# Mutating a minibinder against a putative ArsR family transcriptional regulator

Target, a putative ArsR family transcriptional regulator: MTIPSPSSKFVSSQTPEIETRPLIDSPLAKGLESVFKILGNHTRLRLLHALVRHPDLCVGEIAEAIGMKPQAVSNQLQRLADKGILVSRRSGLKIHYRIVDPCVVSLLDKGLCLVEDLPQKSPSVLKISEGVPTYEE

Starting binder: QLRLNINPERLRRLENREAAFAYFERMLESGLESEAQRNLIMLRYERSMRHARSPEERAKVARSAIGTAEFLSGDEDPEVRRLGQELLDELSQ

Predicted complex (target, then binder):
């Protein structure tokens, strides 16, 4: 099987760069808000990262990887599948999951980039005075 | 493409790709899963290709789509295996 290049397909235009596209309108901003709300849960982020690392895990394997009960993981996975972020497949008595949306993987990667910068810049994240974060040199 | 009993007039009222995504997501929630799932996978592939800025990013998108089709081809349900094979055939064009 070849990995096809879509050069033979009509792709009318690429999405403009983030800096040059028109300001997003309210409906588009609400859609973007919804995406971040779906991903804005640390348990969901951990199960998604487990599926990035191993793209074909069953519920039990995901639950073991993140230290949770299988039923709790299964509920989260089903909700993500209902939103079309994951697909599932059956194999015997097990249900396996895979991330179908490569944009979700990219969001995780960039989010990790942001978090990793925080620990390297300063221990000030650990020493928050009066509820306002300060950065130390 | 849709093969479900979807009113063509409703499809014409979808003015942009975001409306098409929302429509197919609602179809998934309503239990019209096999055709909606195929359409959503292909729409996400096309969306991701439009956002890809380099040959490396395009290769990642293609590998992800092929991996999803291969994943579905491993299902015990013949209908899901057929979906996986149809996706592989489309992606090979």

All structures and binding effects here are computational predictions, and none is a laboratory measurement.

## Helix 3 near the target's Arg98

Computed for p.Glu46Gln/p.Gly67Trp: weaker binding than the starting design, our first reference. The binder's Glu46, in helix 2, has no stable target contact, while Gly67 in helix 3 just grazes the target's Arg98. The mutant cannot be placed reliably on the target. Tryptophan may be too bulky for a spot held by glycine, though the lost charge at 46 could also matter.

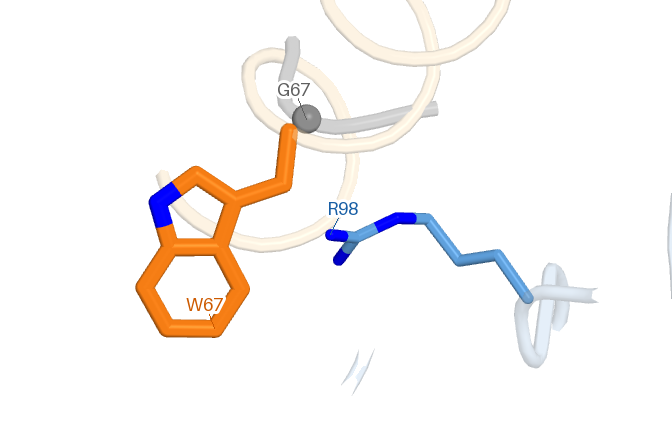
The p.Gly67Trp site beside target Arg98, with the old side chain in gray, the new one in orange and target residues in blue. Here and below, any dashes link polar atoms that lie close in one sampled model; the text counts only contacts that most of the models share.

With p.Arg17Ser/p.Thr68Asn, the binder is predicted to hold the target much more firmly. Position 17, in helix 1, makes no lasting contact either way. In helix 3, Thr68 hydrogen-bonds to the target's Arg98 and rests against Val100. Asn68 does both and adds a hydrogen bond to the Val100 backbone, plausibly because its amide offers both a donor and an acceptor.

Elsewhere, binder Gln37 gains hydrogen bonds to target Ser88 and binder Leu40 settles against target Gly84, while binder Phe71 loses a backbone bond to target Arg89. Asn68 is the likelier contributor, but it is not tested alone. This mutant becomes the reference.

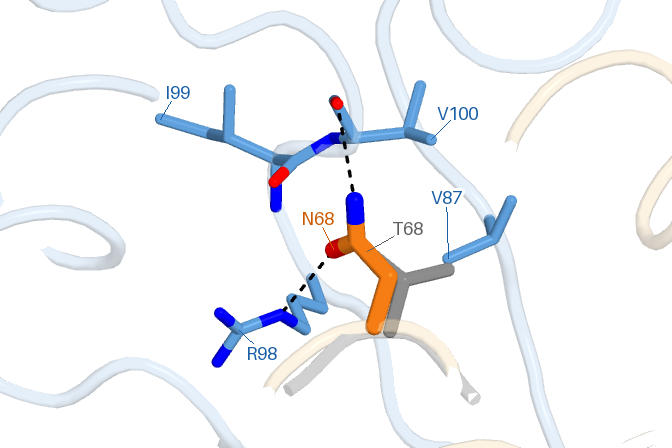
The p.Thr68Asn site with target Val87, Arg98, Ile99 and Val100.

## The loops following helices 2 and 3

Predicted affinity for the p.Ile41Glu/p.Asp75Gly variant goes down sharply. In the reference, Ile41 of helix 2 lies against the target's Val100, and Asp75, in the loop after helix 3, contacts target Arg89 and hydrogen-bonds to the Arg90 backbone. No dependable complex emerges for the mutant. Putting a charge against valine and stripping the loop of a hydrogen-bonding side chain could each be costly.

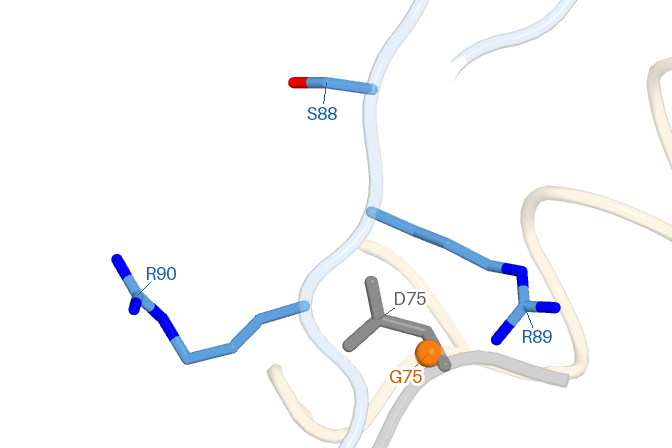
The p.Asp75Gly site with target Ser88, Arg89 and Arg90.

p.Arg63Ser/p.Asp75Ala weakens predicted binding. Position 63, in helix 3, has no regular target contact before or after. Ala75 still touches the target's Arg89, but a methyl group cannot reproduce the hydrogen bond to the Arg90 backbone. The binder also loses its Gln37 bond to the Ser88 side chain, its Gly74 backbone bond to Arg89 and its Glu46 contact with Phe10. New contacts from binder Phe71 to Arg89 and Glu76 to Ser91 apparently do not compensate.

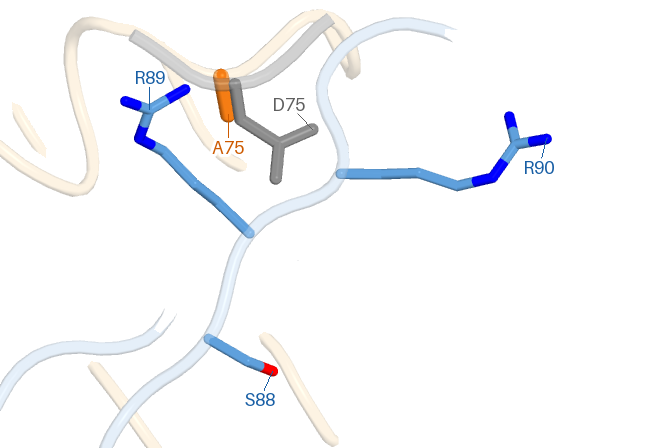
The p.Asp75Ala site with target Ser88, Arg89 and Arg90.

Swapping in p.Arg12Glu/p.Arg53Ser is expected to leave a much weaker binder. Arg12, in helix 1, only brushes the target's Phe10. Arg53, in the loop after helix 2, forms a salt bridge with target Glu17 and hydrogen-bonds to the Thr15 and Pro16 backbone. Neither replacement keeps a stable contact, the binder shifts, and its Arg47 and Arg50 lose contacts with target Cys103 and Thr15, respectively. Serine lacks arginine's reach and charge, a reasonable explanation, although the charge reversal at 12 may contribute.

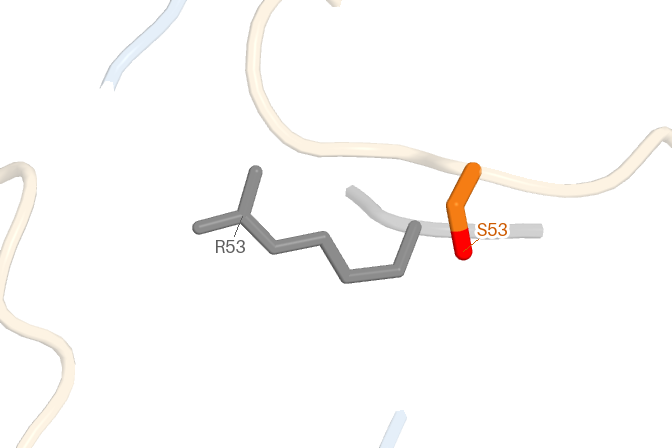
The p.Arg53Ser site, with the old binder laid onto the new pose and no target residue close enough to draw.

## Helix 3 along the target's strands

p.Phe24Lys/p.Phe71Trp makes modelled binding far weaker. Phe24, in helix 1, leans on the target's Gly84. Phe71, in helix 3, nestles among target Asp56, Val87, Ser88, Arg89, His96, Tyr97 and Arg98. The mutant has no trustworthy docked position. Tryptophan stays aromatic but may not fit a site that suits phenylalanine, and lysine puts a charge where a nonpolar ring sat.

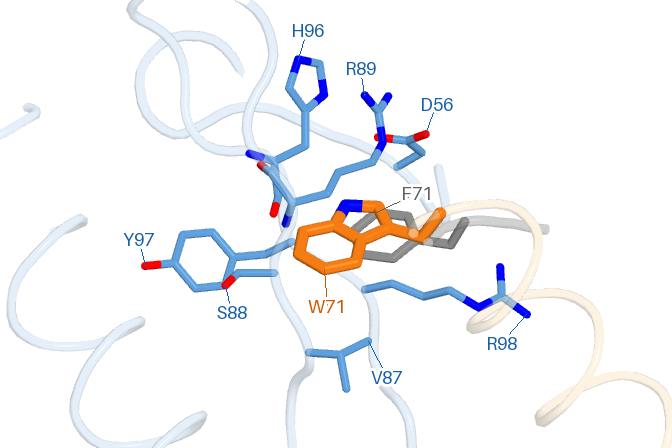
The p.Phe71Trp variant laid onto the earlier pose, with target Asp56, Val87 to Arg89 and His96 to Arg98.

Computed for p.Arg12Glu/p.Asn68Leu: much weaker binding. The binder's placement becomes uncertain. Leucine is close to asparagine in size, but its side chain cannot supply the hydrogen bonds to target Arg98 and the Val100 backbone. That suggests position 68 needs polarity. However, p.Arg12Glu, at the light Phe10 contact, has now appeared in two poor mutants and could be a liability itself.

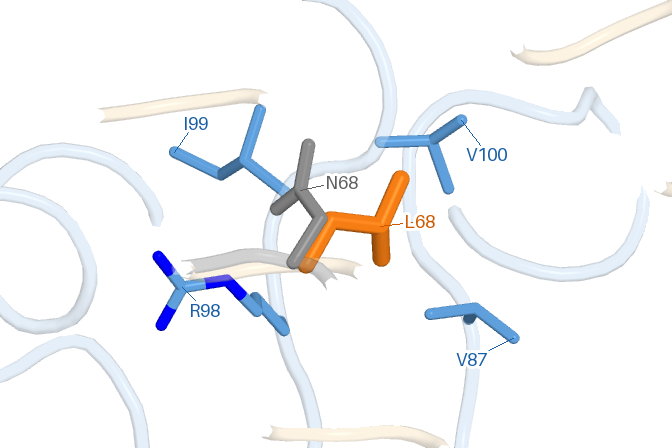
The p.Asn68Leu site with target Val87, Arg98, Ile99 and Val100.

With p.Gly74Glu/p.Leu91Asp, the binder is predicted to hold the target far less firmly. Gly74, at the end of helix 3, makes a backbone hydrogen bond to the target's Arg89. Glu74 trades this for a salt bridge with Arg89, but brings its negative charge close to target Asp56. The binder moves, and its Arg47 leaves target Cys103. Repulsion may outweigh the new bridge, so check all the neighbors before adding a charge. Position 91 skims target Pro4 either way, though aspartate could also unsettle helix 4.

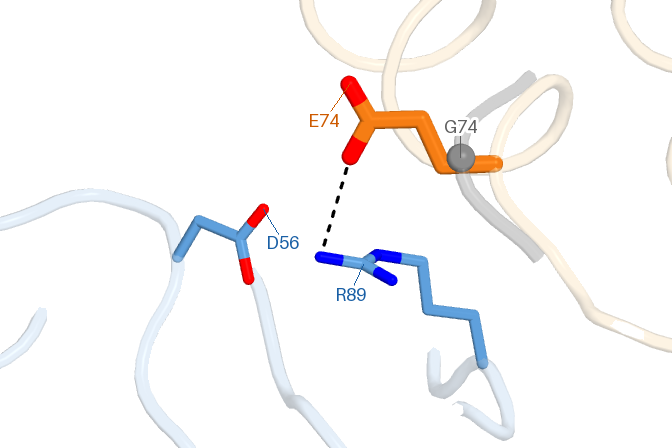
The p.Gly74Glu site with target Asp56 and Arg89.

## Helices 1 and 2 and the strand-facing residues

Predicted affinity for the p.Glu18Gln/p.Arg26Glu variant goes up. Both positions are in helix 1, and neither has a persistent target contact before or after. The binder sits differently on the target, but the contacts do not explain the gain. This mutant becomes the reference, so Gln18 and Glu26 are carried forward with Ser17 and Asn68.

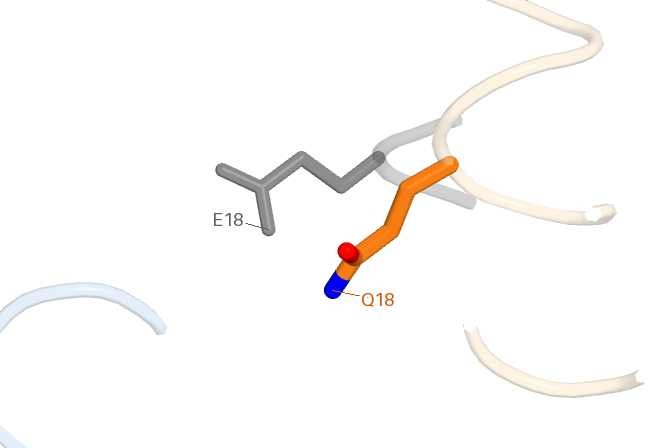
The p.Glu18Gln site, with the old binder laid onto the new pose and no target residue near enough to draw.

p.Leu40Ser/p.Glu76Phe greatly weakens computed binding. Leu40, in helix 2, covers the target's Gly84 and Val100. Glu76, in the loop after helix 3, lies along target Arg90, pairs with it backbone to backbone and hydrogen-bonds to the Gly92 backbone. The mutant finds no convincing binding position. Serine is probably too small and polar to replace the leucine, while a phenyl ring cannot stand in for a hydrogen-bonding carboxylate.

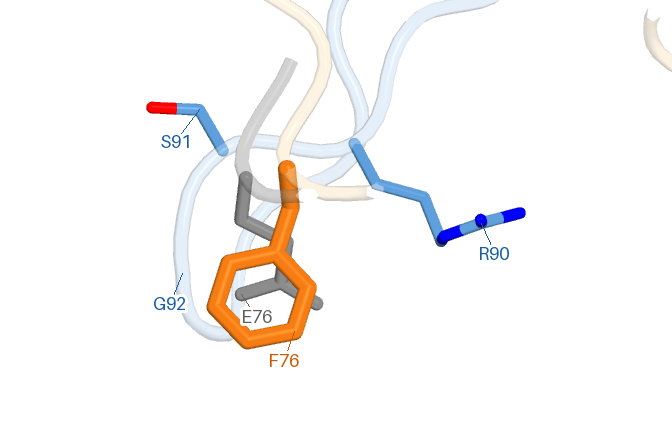
The p.Glu76Phe site with target Arg90, Ser91 and Gly92.

Swapping in p.Phe71Gly/p.Leu72Phe should, by prediction, leave a far weaker binder. Glycine removes the ring that sits among the target's strands, and no reliable complex remains. Leu72 only grazes target Ser88, and a phenylalanine there does not rescue the design. Neighboring helix positions point roughly 100 degrees apart, so the new ring is unlikely to fill the vacated space.

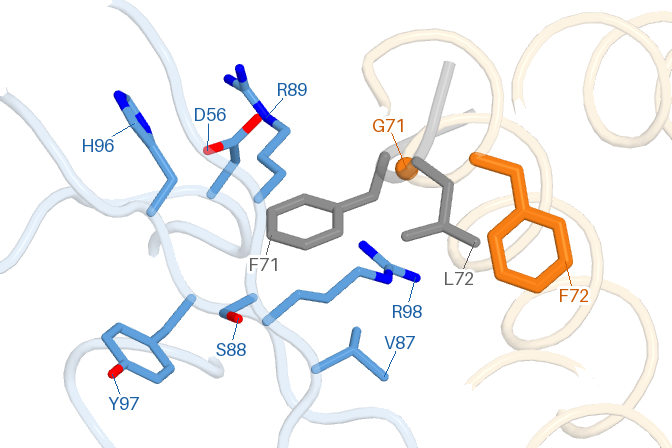
The p.Phe71Gly/p.Leu72Phe variant laid onto the earlier pose, with target Asp56, Val87 to Arg89 and His96 to Arg98.

p.Phe21Asp/p.Ser64Glu makes predicted binding weaker. Phe21, in helix 1, lightly touches target Lys83 and Gly84, and Asp21 loses that contact. Ser64, in helix 3, hydrogen-bonds through its backbone to target Arg98 and sits against Pro102. Glu64 merely brushes both and forms no salt bridge with the arginine. As the binder shifts, its Phe24 leaves Gly84 and its Asn68 loses the bond to the Val100 backbone. A small residue may allow a closer approach at 64, though the lost ring at 21 could matter as much.

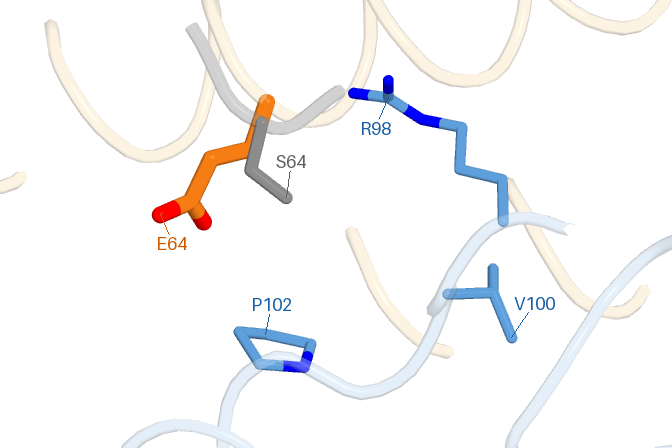
The p.Ser64Glu site with target Arg98, Val100 and Pro102.

Computed for p.Phe24Ala/p.Leu40Pro: much weaker binding. Both original binder residues meet the target's Gly84, and Leu40 also meets Val100. Neither replacement keeps a contact. The binder repositions and its Gln37 loses hold of target Val87 and the Ser88 backbone, although Phe71 regains its backbone bond to Arg89. Glycine leaves the target's backbone exposed, which large nonpolar side chains presumably cover well. Proline may also distort helix 2.

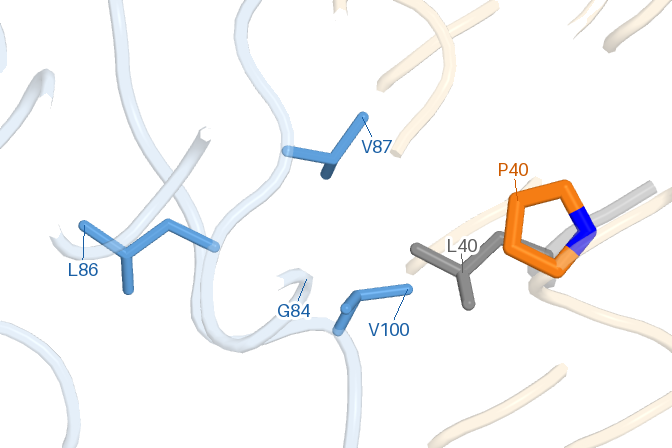
The p.Leu40Pro site with target Gly84, Leu86, Val87 and Val100.

## Positions 68 and 71 on helix 3

With p.Gln18Glu/p.Asn68Thr, the binder is modelled as holding the target much less firmly. Both mutations restore starting residues. Position 18 still makes no stable contact. Thr68 keeps the target Arg98 hydrogen bond and the Val100 contact, but loses the bond to the Val100 backbone. In the shifted complex, binder Phe24 leaves Gly84 and Gln37 loses the Ser88 backbone, while Phe71 picks up its Arg89 backbone bond. This supports a role for asparagine's extra bond, without separating it from the change at 18.

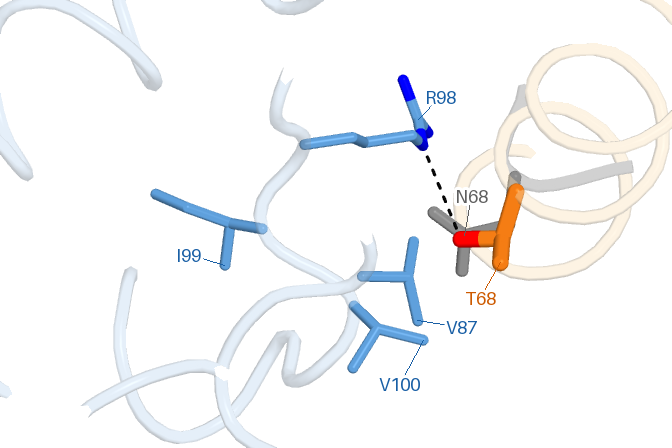
The p.Asn68Thr site with target Val87, Arg98, Ile99 and Val100.

Predicted affinity for the p.Arg13Ala/p.Phe71Pro variant drops steeply. Arg13, in helix 1, has only a glancing contact with target Ser12, so Phe71 is the likelier source of the loss. Proline removes the aromatic ring and lacks the backbone NH that helps hold a helix together. The mutant's position on the target is unresolved.

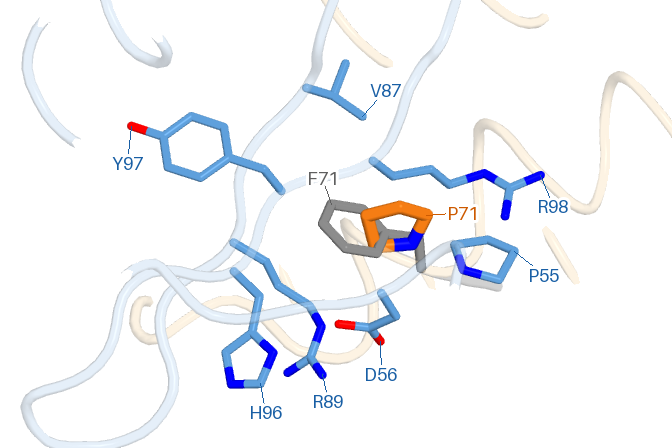
The p.Phe71Pro variant laid onto the earlier pose, with target Pro55, Asp56, Val87, Arg89 and His96 to Arg98.

p.Arg44Met/p.Phe71Asp severely weakens predicted binding. Arg44, in helix 2, forms a salt bridge with target Asp101, hydrogen-bonds to the Gly84 backbone and lies against Val100. Methionine offers length but neither polar interaction. Aspartate at 71 replaces a broad ring with a small charged group, close to target Asp56. Either change could explain why no credible complex is found.

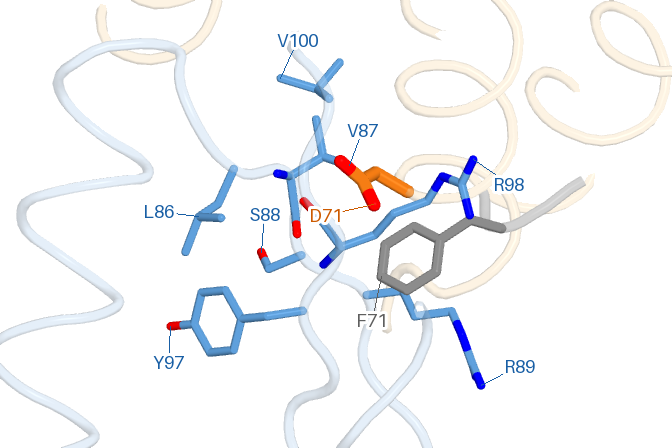
The p.Phe71Asp variant laid onto the earlier pose, with target Leu86 to Arg89, Tyr97, Arg98 and Val100.

Swapping in p.Asn68Gln/p.Asp75Thr is predicted to leave a much weaker binder. Again the docking is uncertain. Glutamine keeps the amide but adds a carbon, which may spoil its alignment with target Arg98 and Val100. Threonine at 75 is polar but uncharged, and may be unable to mimic aspartate beside target Arg89 and Arg90. Even modest substitutions can apparently disrupt closely fitted hydrogen bonds.

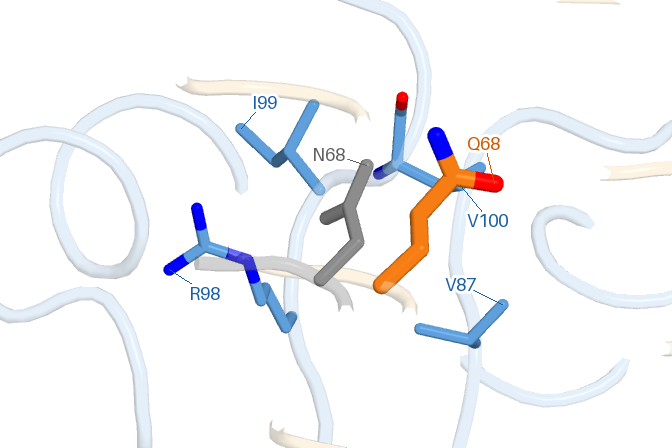
The p.Asn68Gln variant laid onto the earlier pose, with target Val87, Arg98, Ile99 and Val100.

## The interface as a whole

The best design carries p.Arg17Ser/p.Glu18Gln/p.Arg26Glu/p.Thr68Asn. It has a confidently modelled interface and is predicted to bind far better than the start.

Final binder: QLRLNINPERLRRLENSQAAFAYFEEMLESGLESEAQRNLIMLRYERSMRHARSPEERAKVARSAIGNAEFLSGDEDPEVRRLGQELLDELSQ

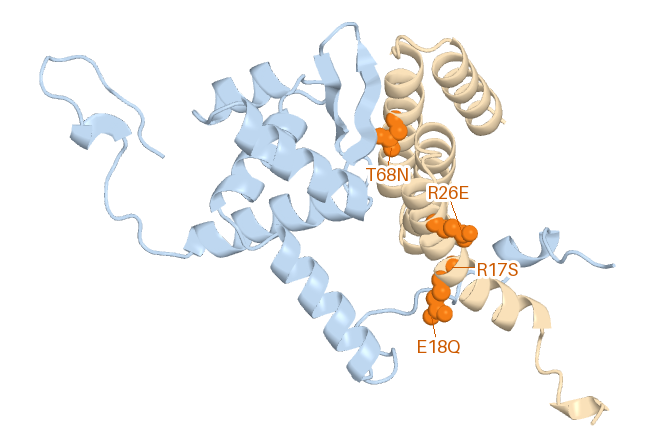
The whole final complex, with the target in pale blue, the binder in pale orange and side chains that differ from the start as orange spheres.

Because every mutant changes two residues, the preferences at single positions are inferences. Along the target's strands, the predictions favor phenylalanine at binder position 71 and asparagine at 68, where it bonds to both Arg98 and the Val100 backbone. They favor small residues at 64, 67 and 74, with Asp75 and Glu76 hydrogen-bonding to the target backbone at Arg90 and Gly92.

Around the target's Gly84 and Val100, they favor nonpolar bulk from binder Phe24, Leu40 and Ile41, with Gln37 bonding to the nearby Ser88 backbone. The target's acidic residues appear to want arginines: binder Arg44 and Arg47 for Asp101, and Arg53 for Glu17. Ser17, Gln18 and Glu26 belong to the favored binder, though contacts give no reason for them.

The predictions argue against replacing Phe71, shrinking or charging the nonpolar contacts, putting proline in the interface helices, and bringing an acidic side chain near the target's Asp56, even when it gains a salt bridge.